The target is the PH domain of human Arf-GAP with coiled-coil, ANK repeat and PH domain-containing protein 1.

Target sequence: GLVMEGHLFKRASNAFKTWSRRWFTIQSNQLVYQKKYKDPVTVVVDDLRLCTVKLCPDSERRFCFEVVSTSKSCLLQADSERLLQLWVSAVQSSIA

Starting minibinder sequence: NEEAEAAGDRIPMSPALVVLAKKMANRALRLIIASGSRRKIRKGLAIFRDFQRAVRRNRLADASESLDQLNNVARQ

Computed backbone of the complex, before any changes:
């Protein structure tokens, strides 16, 4: 079922390092996002049980965390410290 | 920080950034075409159209995301 959803900023993996606001969802052990409601989802992590999450206190922005999978990592930013903790907790519980 | 975060999706592209972005996107597309995969080429061309649209609309963040998607296809 649905574990967590909400807006996060995602940093691009290219040289421009732009941040884009996307709607993220944790469901069925997957982390996905979409640009608009009803847009096709992009899978960030296919199986959260195979990833790690780490806080990024040295990031250029506050409230950042990184989800690291076998093939890539994704740098994300929550809107607040409270939301950061909720997202990290949700990812960690999906790993377990 | 909120103003900077909100402006991320609205950052315009300078002429120098447009040139650099086009160069990177063209390189990724060439790799996709060189793969010979009809499926990858179809996907890459669709993303490239999205990239071109983002450039025309002067949307750096959208162009940057399309570039990431092109690079992902090229690496498959």
């Amino acid at each position: 079922g649905l574990v967590m959803e909400g807006h996060l900023f995602k940093r691009a993996s290219n040289a421009f390092k732009t941040w884009s606001r996307r709607w993220f969802t944790i469901q069925s052990n997957q982390l996905v996002y979409q640009k608009k409601y009803k847009d096709p989802v992009t899978v960030v992590v296919d199986d959260l049980r195979l990833c790690t999450v780490k806080l990024c206190p040295d990031s250029e922005r506050r409230f950042c965390f990184e989800v690291v999978s076998t093939s890539k990592s994704c740098l994300l930013q929550a809107d607040s410290e409270r939301l950061l903790q909720l997202w990290v907790s949700a990812v960690q519980s999906s790993i377990a | 920080n909120e103003e900077a975060e909100a402006a991320g999706d609205r950052i315009p592209m300078s002429p120098a950034l447009v040139v650099l972005a086009k160069k990177m996107a063209n390189r990724a597309l060439r790799l996709i075409i060189a793969s010979g995969s009809r499926r990858k080429i179809r996907k890459g061309l669709a993303i490239f159209r999205d990239f071109q649209r983002a450039v025309r609309r002067n949307r750096l963040a959208d162009a940057s995301e399309s570039l990431d998607q092109l690079n992902n296809v090229a690496r498959q």

All structures and effects on binding described here are computed, and none has been measured.

Grafting A61I+E65I onto the starting design is predicted to loosen its grip on the target. On binder helix 4, A61 only grazes target T18, W19 and S20, while E65 forms a salt bridge with target R22 and a hydrogen bond to Y33. The variant has no reliably modelled complex. Isoleucine can make neither polar contact, which may explain the loss, but the two mutations are not tested separately.

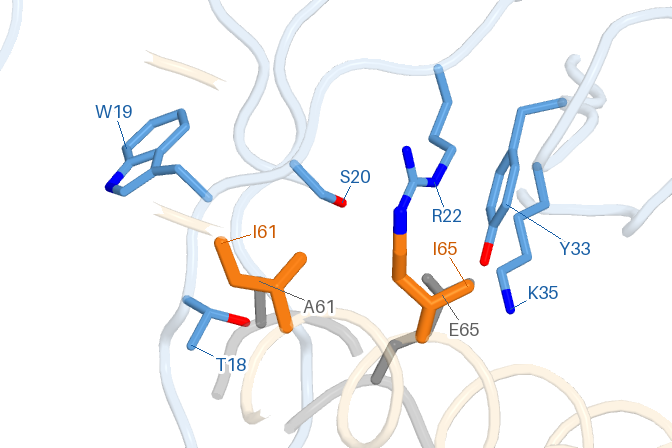
A61I+E65I beside target T18, W19, S20, R22, Y33 and K35, with old side chains in gray, new ones in orange and target residues in blue. Here and below, any dashes link polar atoms that lie close in one sampled model; the text goes by what most predictions agree on, which may be fewer bonds.

Binding is evaluated for D62W+D68N, which hurts it in the prediction. Both mutations remove an acid from helix 4: D62 pairs with target K35, and D68 hydrogen bonds to the backbone of target S13 and N14 and to the N14 side chain. The variant cannot be placed with confidence. Losing negative charge against a basic surface is a plausible cause, though the bulk of tryptophan could also contribute.

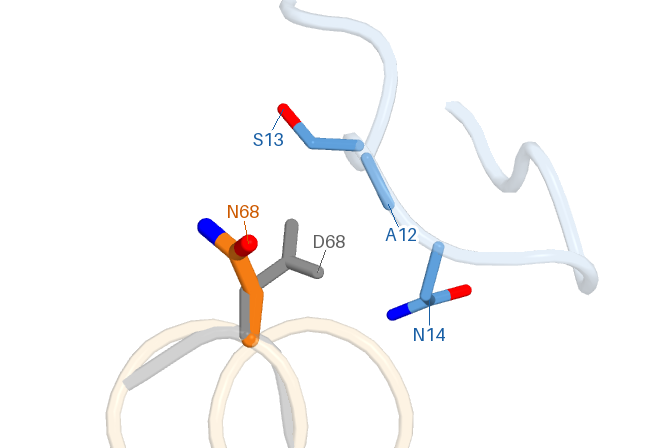
D68N near target A12, S13 and N14, with the variant laid onto the earlier design's pose.

After A21V, the predicted affinity for the target is lower. Binder A21 lies on helix 2 and touches F16, an aromatic residue in a target loop, as do binder L17, L20 and M24. With valine, no dependable binding arrangement emerges. There may be too little room beside the ring for a branched side chain.

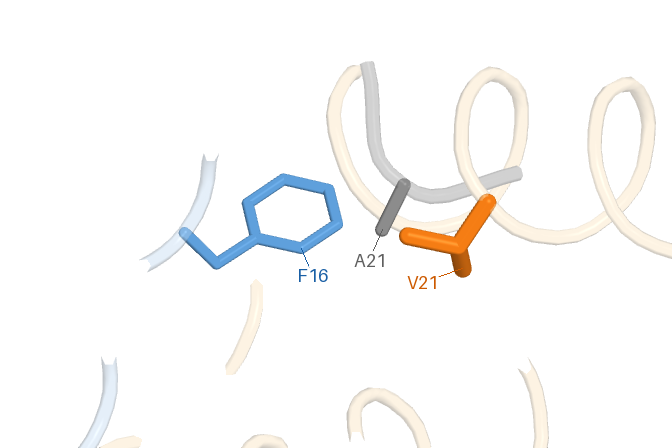
A21V next to target F16.

There is reason to expect that A21L makes binding to the target weaker. Leucine suits a helix better than valine does, yet putting it in place of the alanine against target F16 also leaves the complex uncertain. Since both replacements are hydrophobic and larger than alanine, size is the likelier problem.

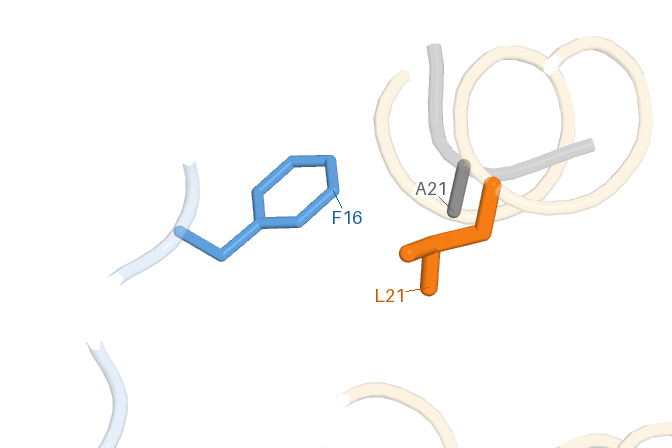
A21L next to target F16.

Grafting D68V onto the running best, still the starting design, loosens its modelled grip. Valine has no side-chain oxygen to take over the hydrogen bonds from binder D68 to target S13 and N14, and the variant finds no convincing position on the target. This single mutation suggests that the loop needs a polar partner here and that packing alone is insufficient.

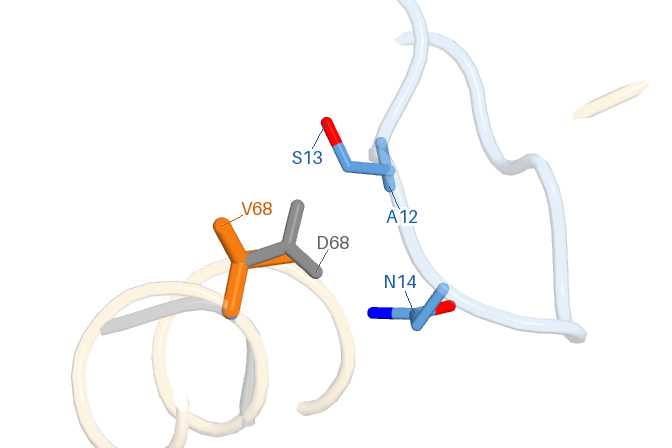
D68V near target A12, S13 and N14, with the variant superimposed on the earlier design's pose.

Binding is computed for L17Q, which helps it greatly. On helix 2, glutamine rests against target F16 just as leucine does. Elsewhere, binder D68 gains a salt bridge with target K10, and binder M24 loses its contact with F16. A small shift in how the binder sits may be involved, but the contact at position 17 does not itself explain so large a gain. This variant becomes the running best.

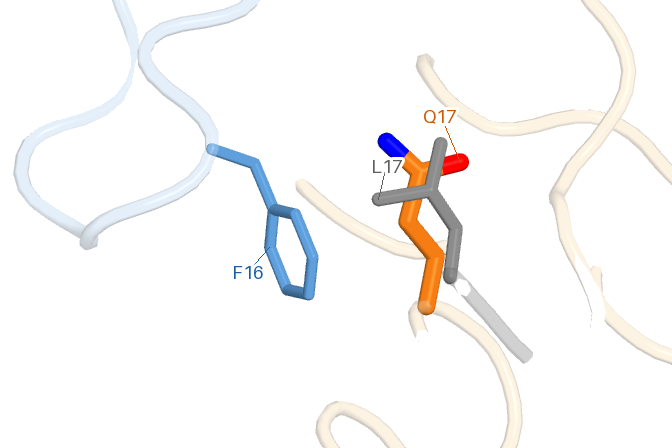
L17Q beside target F16.

After L60Y, the affinity is predicted to be much lower. Binder L60, on helix 4, lies against target F16 and T18, whereas the tyrosine variant yields no trustworthy complex. A rigid ring with a hydroxyl at its tip probably fits poorly into the space that leucine fills.

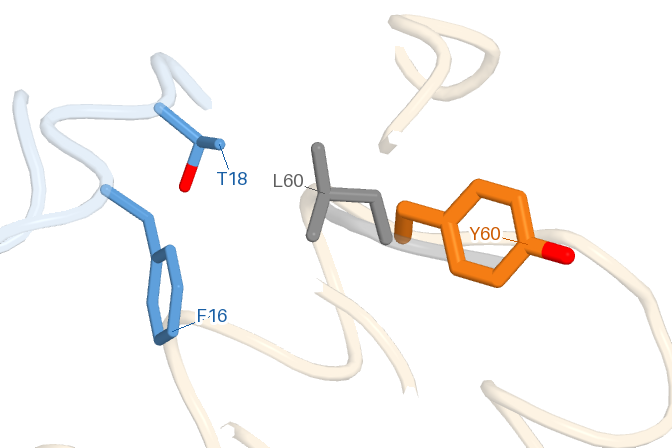
L60Y beside target F16 and T18.

There is reason to expect that N72D makes binding stronger. Binder N72, on helix 4, has no consistent partner, while aspartate forms a salt bridge with the target's K72. The two side chains have nearly the same shape, so the added charge is the likely source of the gain. N72D is carried forward with L17Q.

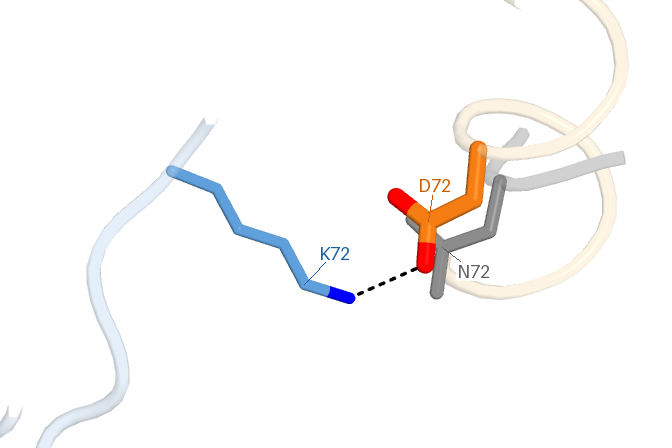
Binder mutation N72D beside the target's K72.

Grafting D9E onto the running best leaves its predicted grip about the same. In the running best, D9 on helix 1 forms a salt bridge with target R22, which the longer glutamate only brushes. Keeping a negative charge nearby may matter more than the exact geometry of that pair. The running best retains D9.

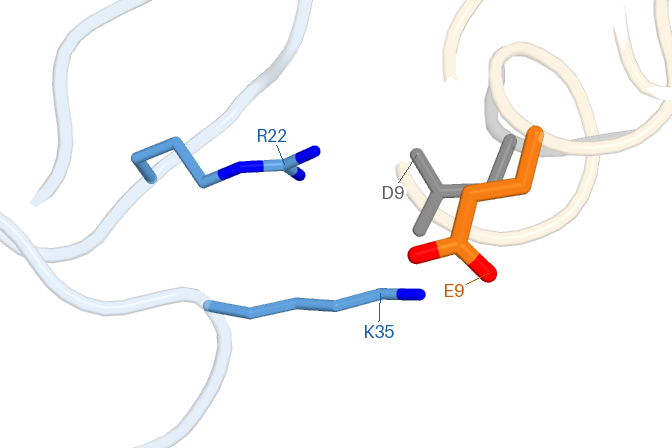
D9E with target R22 and K35.

Binding is evaluated for D9Y, which is predicted to hurt it. The salt bridge to target R22 disappears, and tyrosine finds no lasting contact in exchange. Taken with the tolerated glutamate, this points to a preference for an acid at binder position 9.

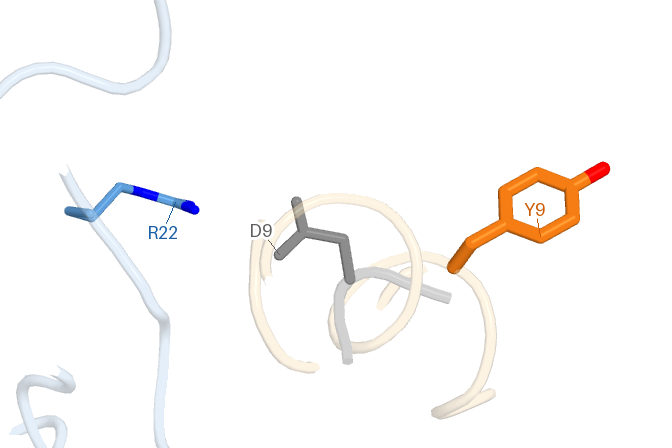
D9Y with target R22.

After E5Y+S64R, the computed affinity is far lower. Binder E5, on helix 1, lies against target R21. Binder S64, on helix 4, sits close to the target loop, hydrogen bonding to N14 and T18 and touching F16. The variant's placement is unresolved. Arginine seems too large for the serine's site, although this pair cannot show how much of the loss belongs to either mutation.

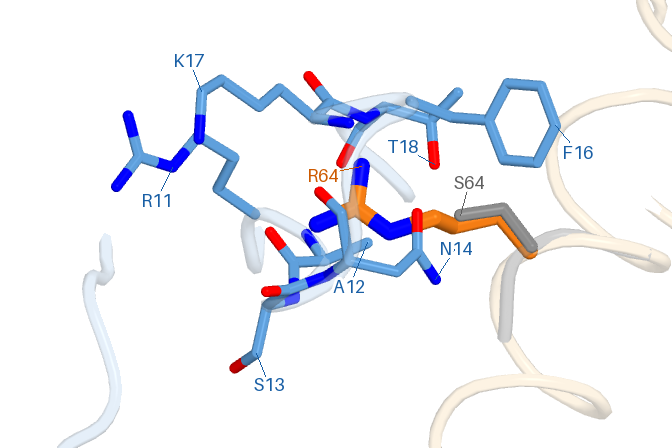
S64R among target residues including N14, F16 and T18, with the variant laid onto the earlier design's pose.

There is reason to expect that S64Q makes binding much weaker. Here binder S64 changes alone, and again no reliable complex results. Glutamine can form hydrogen bonds, but its polar group lies farther from the helix. The contacts with target N14 and T18 therefore appear to need a short side chain as well as a polar one.

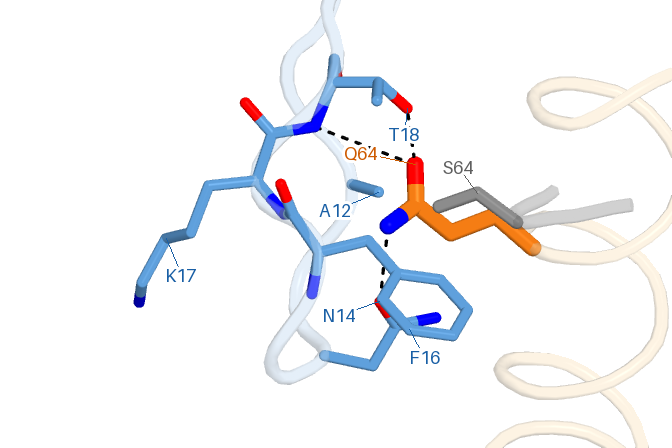
S64Q among target A12, N14, F16, K17 and T18.

Grafting L60M onto the running best is predicted to loosen its grip. Methionine still meets target F16 and T18, but nearby binder S64 no longer rests against F16. With both tyrosine and methionine faring worse, the position seems to depend on leucine's particular shape, which may also help seat its neighbours.

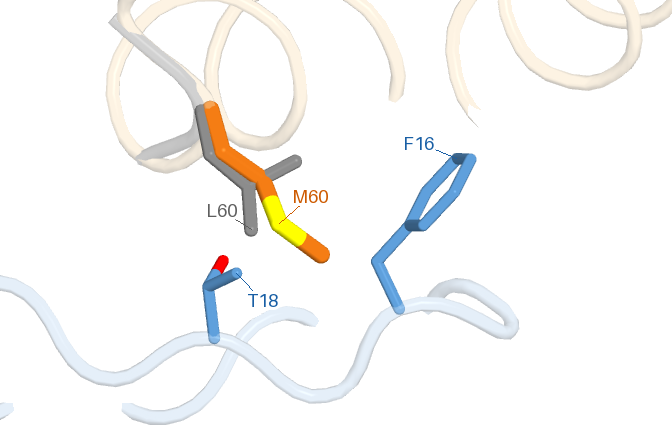
L60M beside target F16 and T18.

Binding is modelled for R38K, which neither helps nor hurts it appreciably. Position 38 is on binder helix 3, and neither arginine nor lysine keeps up a contact with the target. That is consistent with an exchange that preserves charge away from the interface. The mutation is not carried forward.

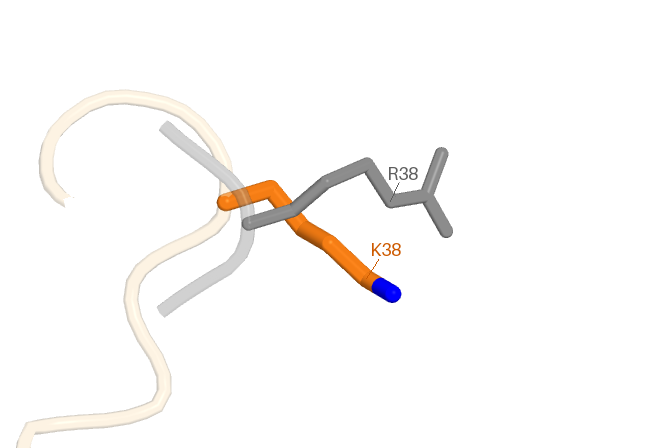
R38K on the binder, with no target residue close enough to be drawn.

After L67I+Q69V, the predicted affinity is higher. On helix 4 of the running best, L67 touches target F16, while isoleucine reaches both F16 and N14. Binder M24 also gains a contact with N14. Position 69 only skims target Y33 and T42, as either glutamine or valine. The contacts suggest closer packing around the loop, but neither mutation can be credited alone. Both join the running best.

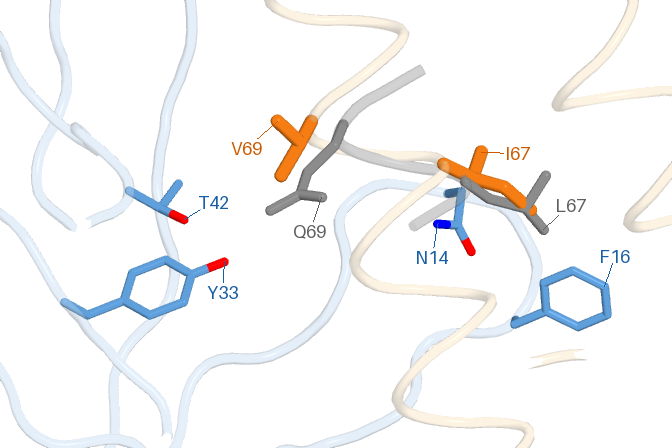
L67I+Q69V with target N14, F16, Y33 and T42.

There is reason to expect that A61V makes binding stronger. Alanine on helix 4 scarcely reaches target T18 and S20, whereas valine settles against both, probably filling a small gap. The earlier loss with A61I+E65I thus need not mean that position 61 rejects branching: it could reflect the removal of E65 or isoleucine's extra carbon. A61V is kept.

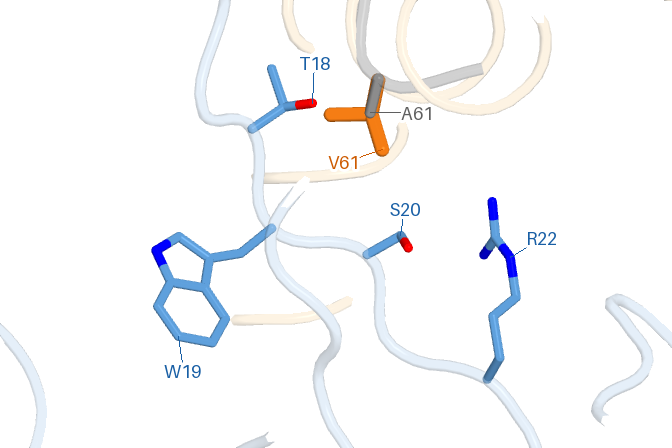
A61V with target T18, W19, S20 and R22.

Grafting D72W onto the running best greatly loosens its predicted grip. Tryptophan lies against target T42 and V43 and hydrogen bonds to the V43 backbone. However, the salt bridge with target K72 is gone, as is one between binder D62 and target R22. The new contacts apparently cannot make up for those charge pairs, in keeping with aspartate's advantage over asparagine here.

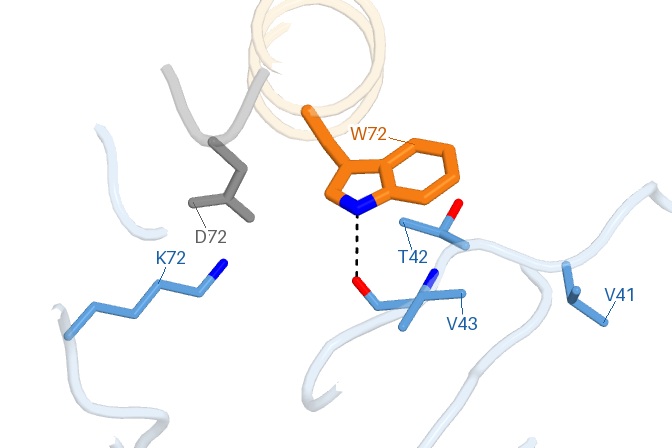
D72W with target V41, T42, V43 and K72.

The best design overall carries L17Q+A61V+L67I+Q69V+N72D. It is predicted to bind far better than the starting design, and its interface is modelled with confidence.

Final sequence: NEEAEAAGDRIPMSPAQVVLAKKMANRALRLIIASGSRRKIRKGLAIFRDFQRAVRRNRLVDASESIDVLNDVARQ

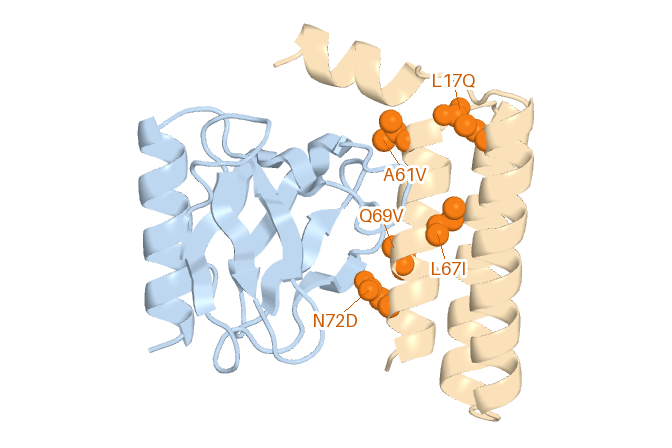
The whole final complex, with the target in pale blue, the binder in pale orange and the side chains that differ from the start as orange spheres.

The predictions favor a binder that fits helices 2 and 4 closely around the target loop bearing N14, F16 and T18. Binder Q17, L20, A21, M24, L60, S64 and I67 all meet target F16, and fit seems to count for more than added hydrophobicity. Glutamine is strongly preferred to leucine at 17, alanine to larger residues at 21, and leucine to methionine or tyrosine at 60. Position 64 favors a small hydrogen-bonding serine, and valine at 61 adds packing against target T18 and S20. Isoleucine at 67 is supported only together with valine at 69.

Around that core, the predictions favor acids facing the target's basic residues. Binder D68 pairs with target K10 and hydrogen bonds to the loop at S13 and N14, while binder D72 pairs with target K72. Binder D9, D62 and E65 gather around target R22, with D62 also reaching target K35 and E65 reaching target Y33. Binder E5 pairs with target R21. Single mutations support the acids at 9, 68 and 72, with either acid serving at 9, whereas the case for 5, 62 and 65 rests on contacts and paired mutations. The changes to avoid, on these predictions, are enlarging binder A21 or S64, putting an aromatic ring at 60, and trading an interface acid for a hydrophobic side chain, even one that makes new contacts.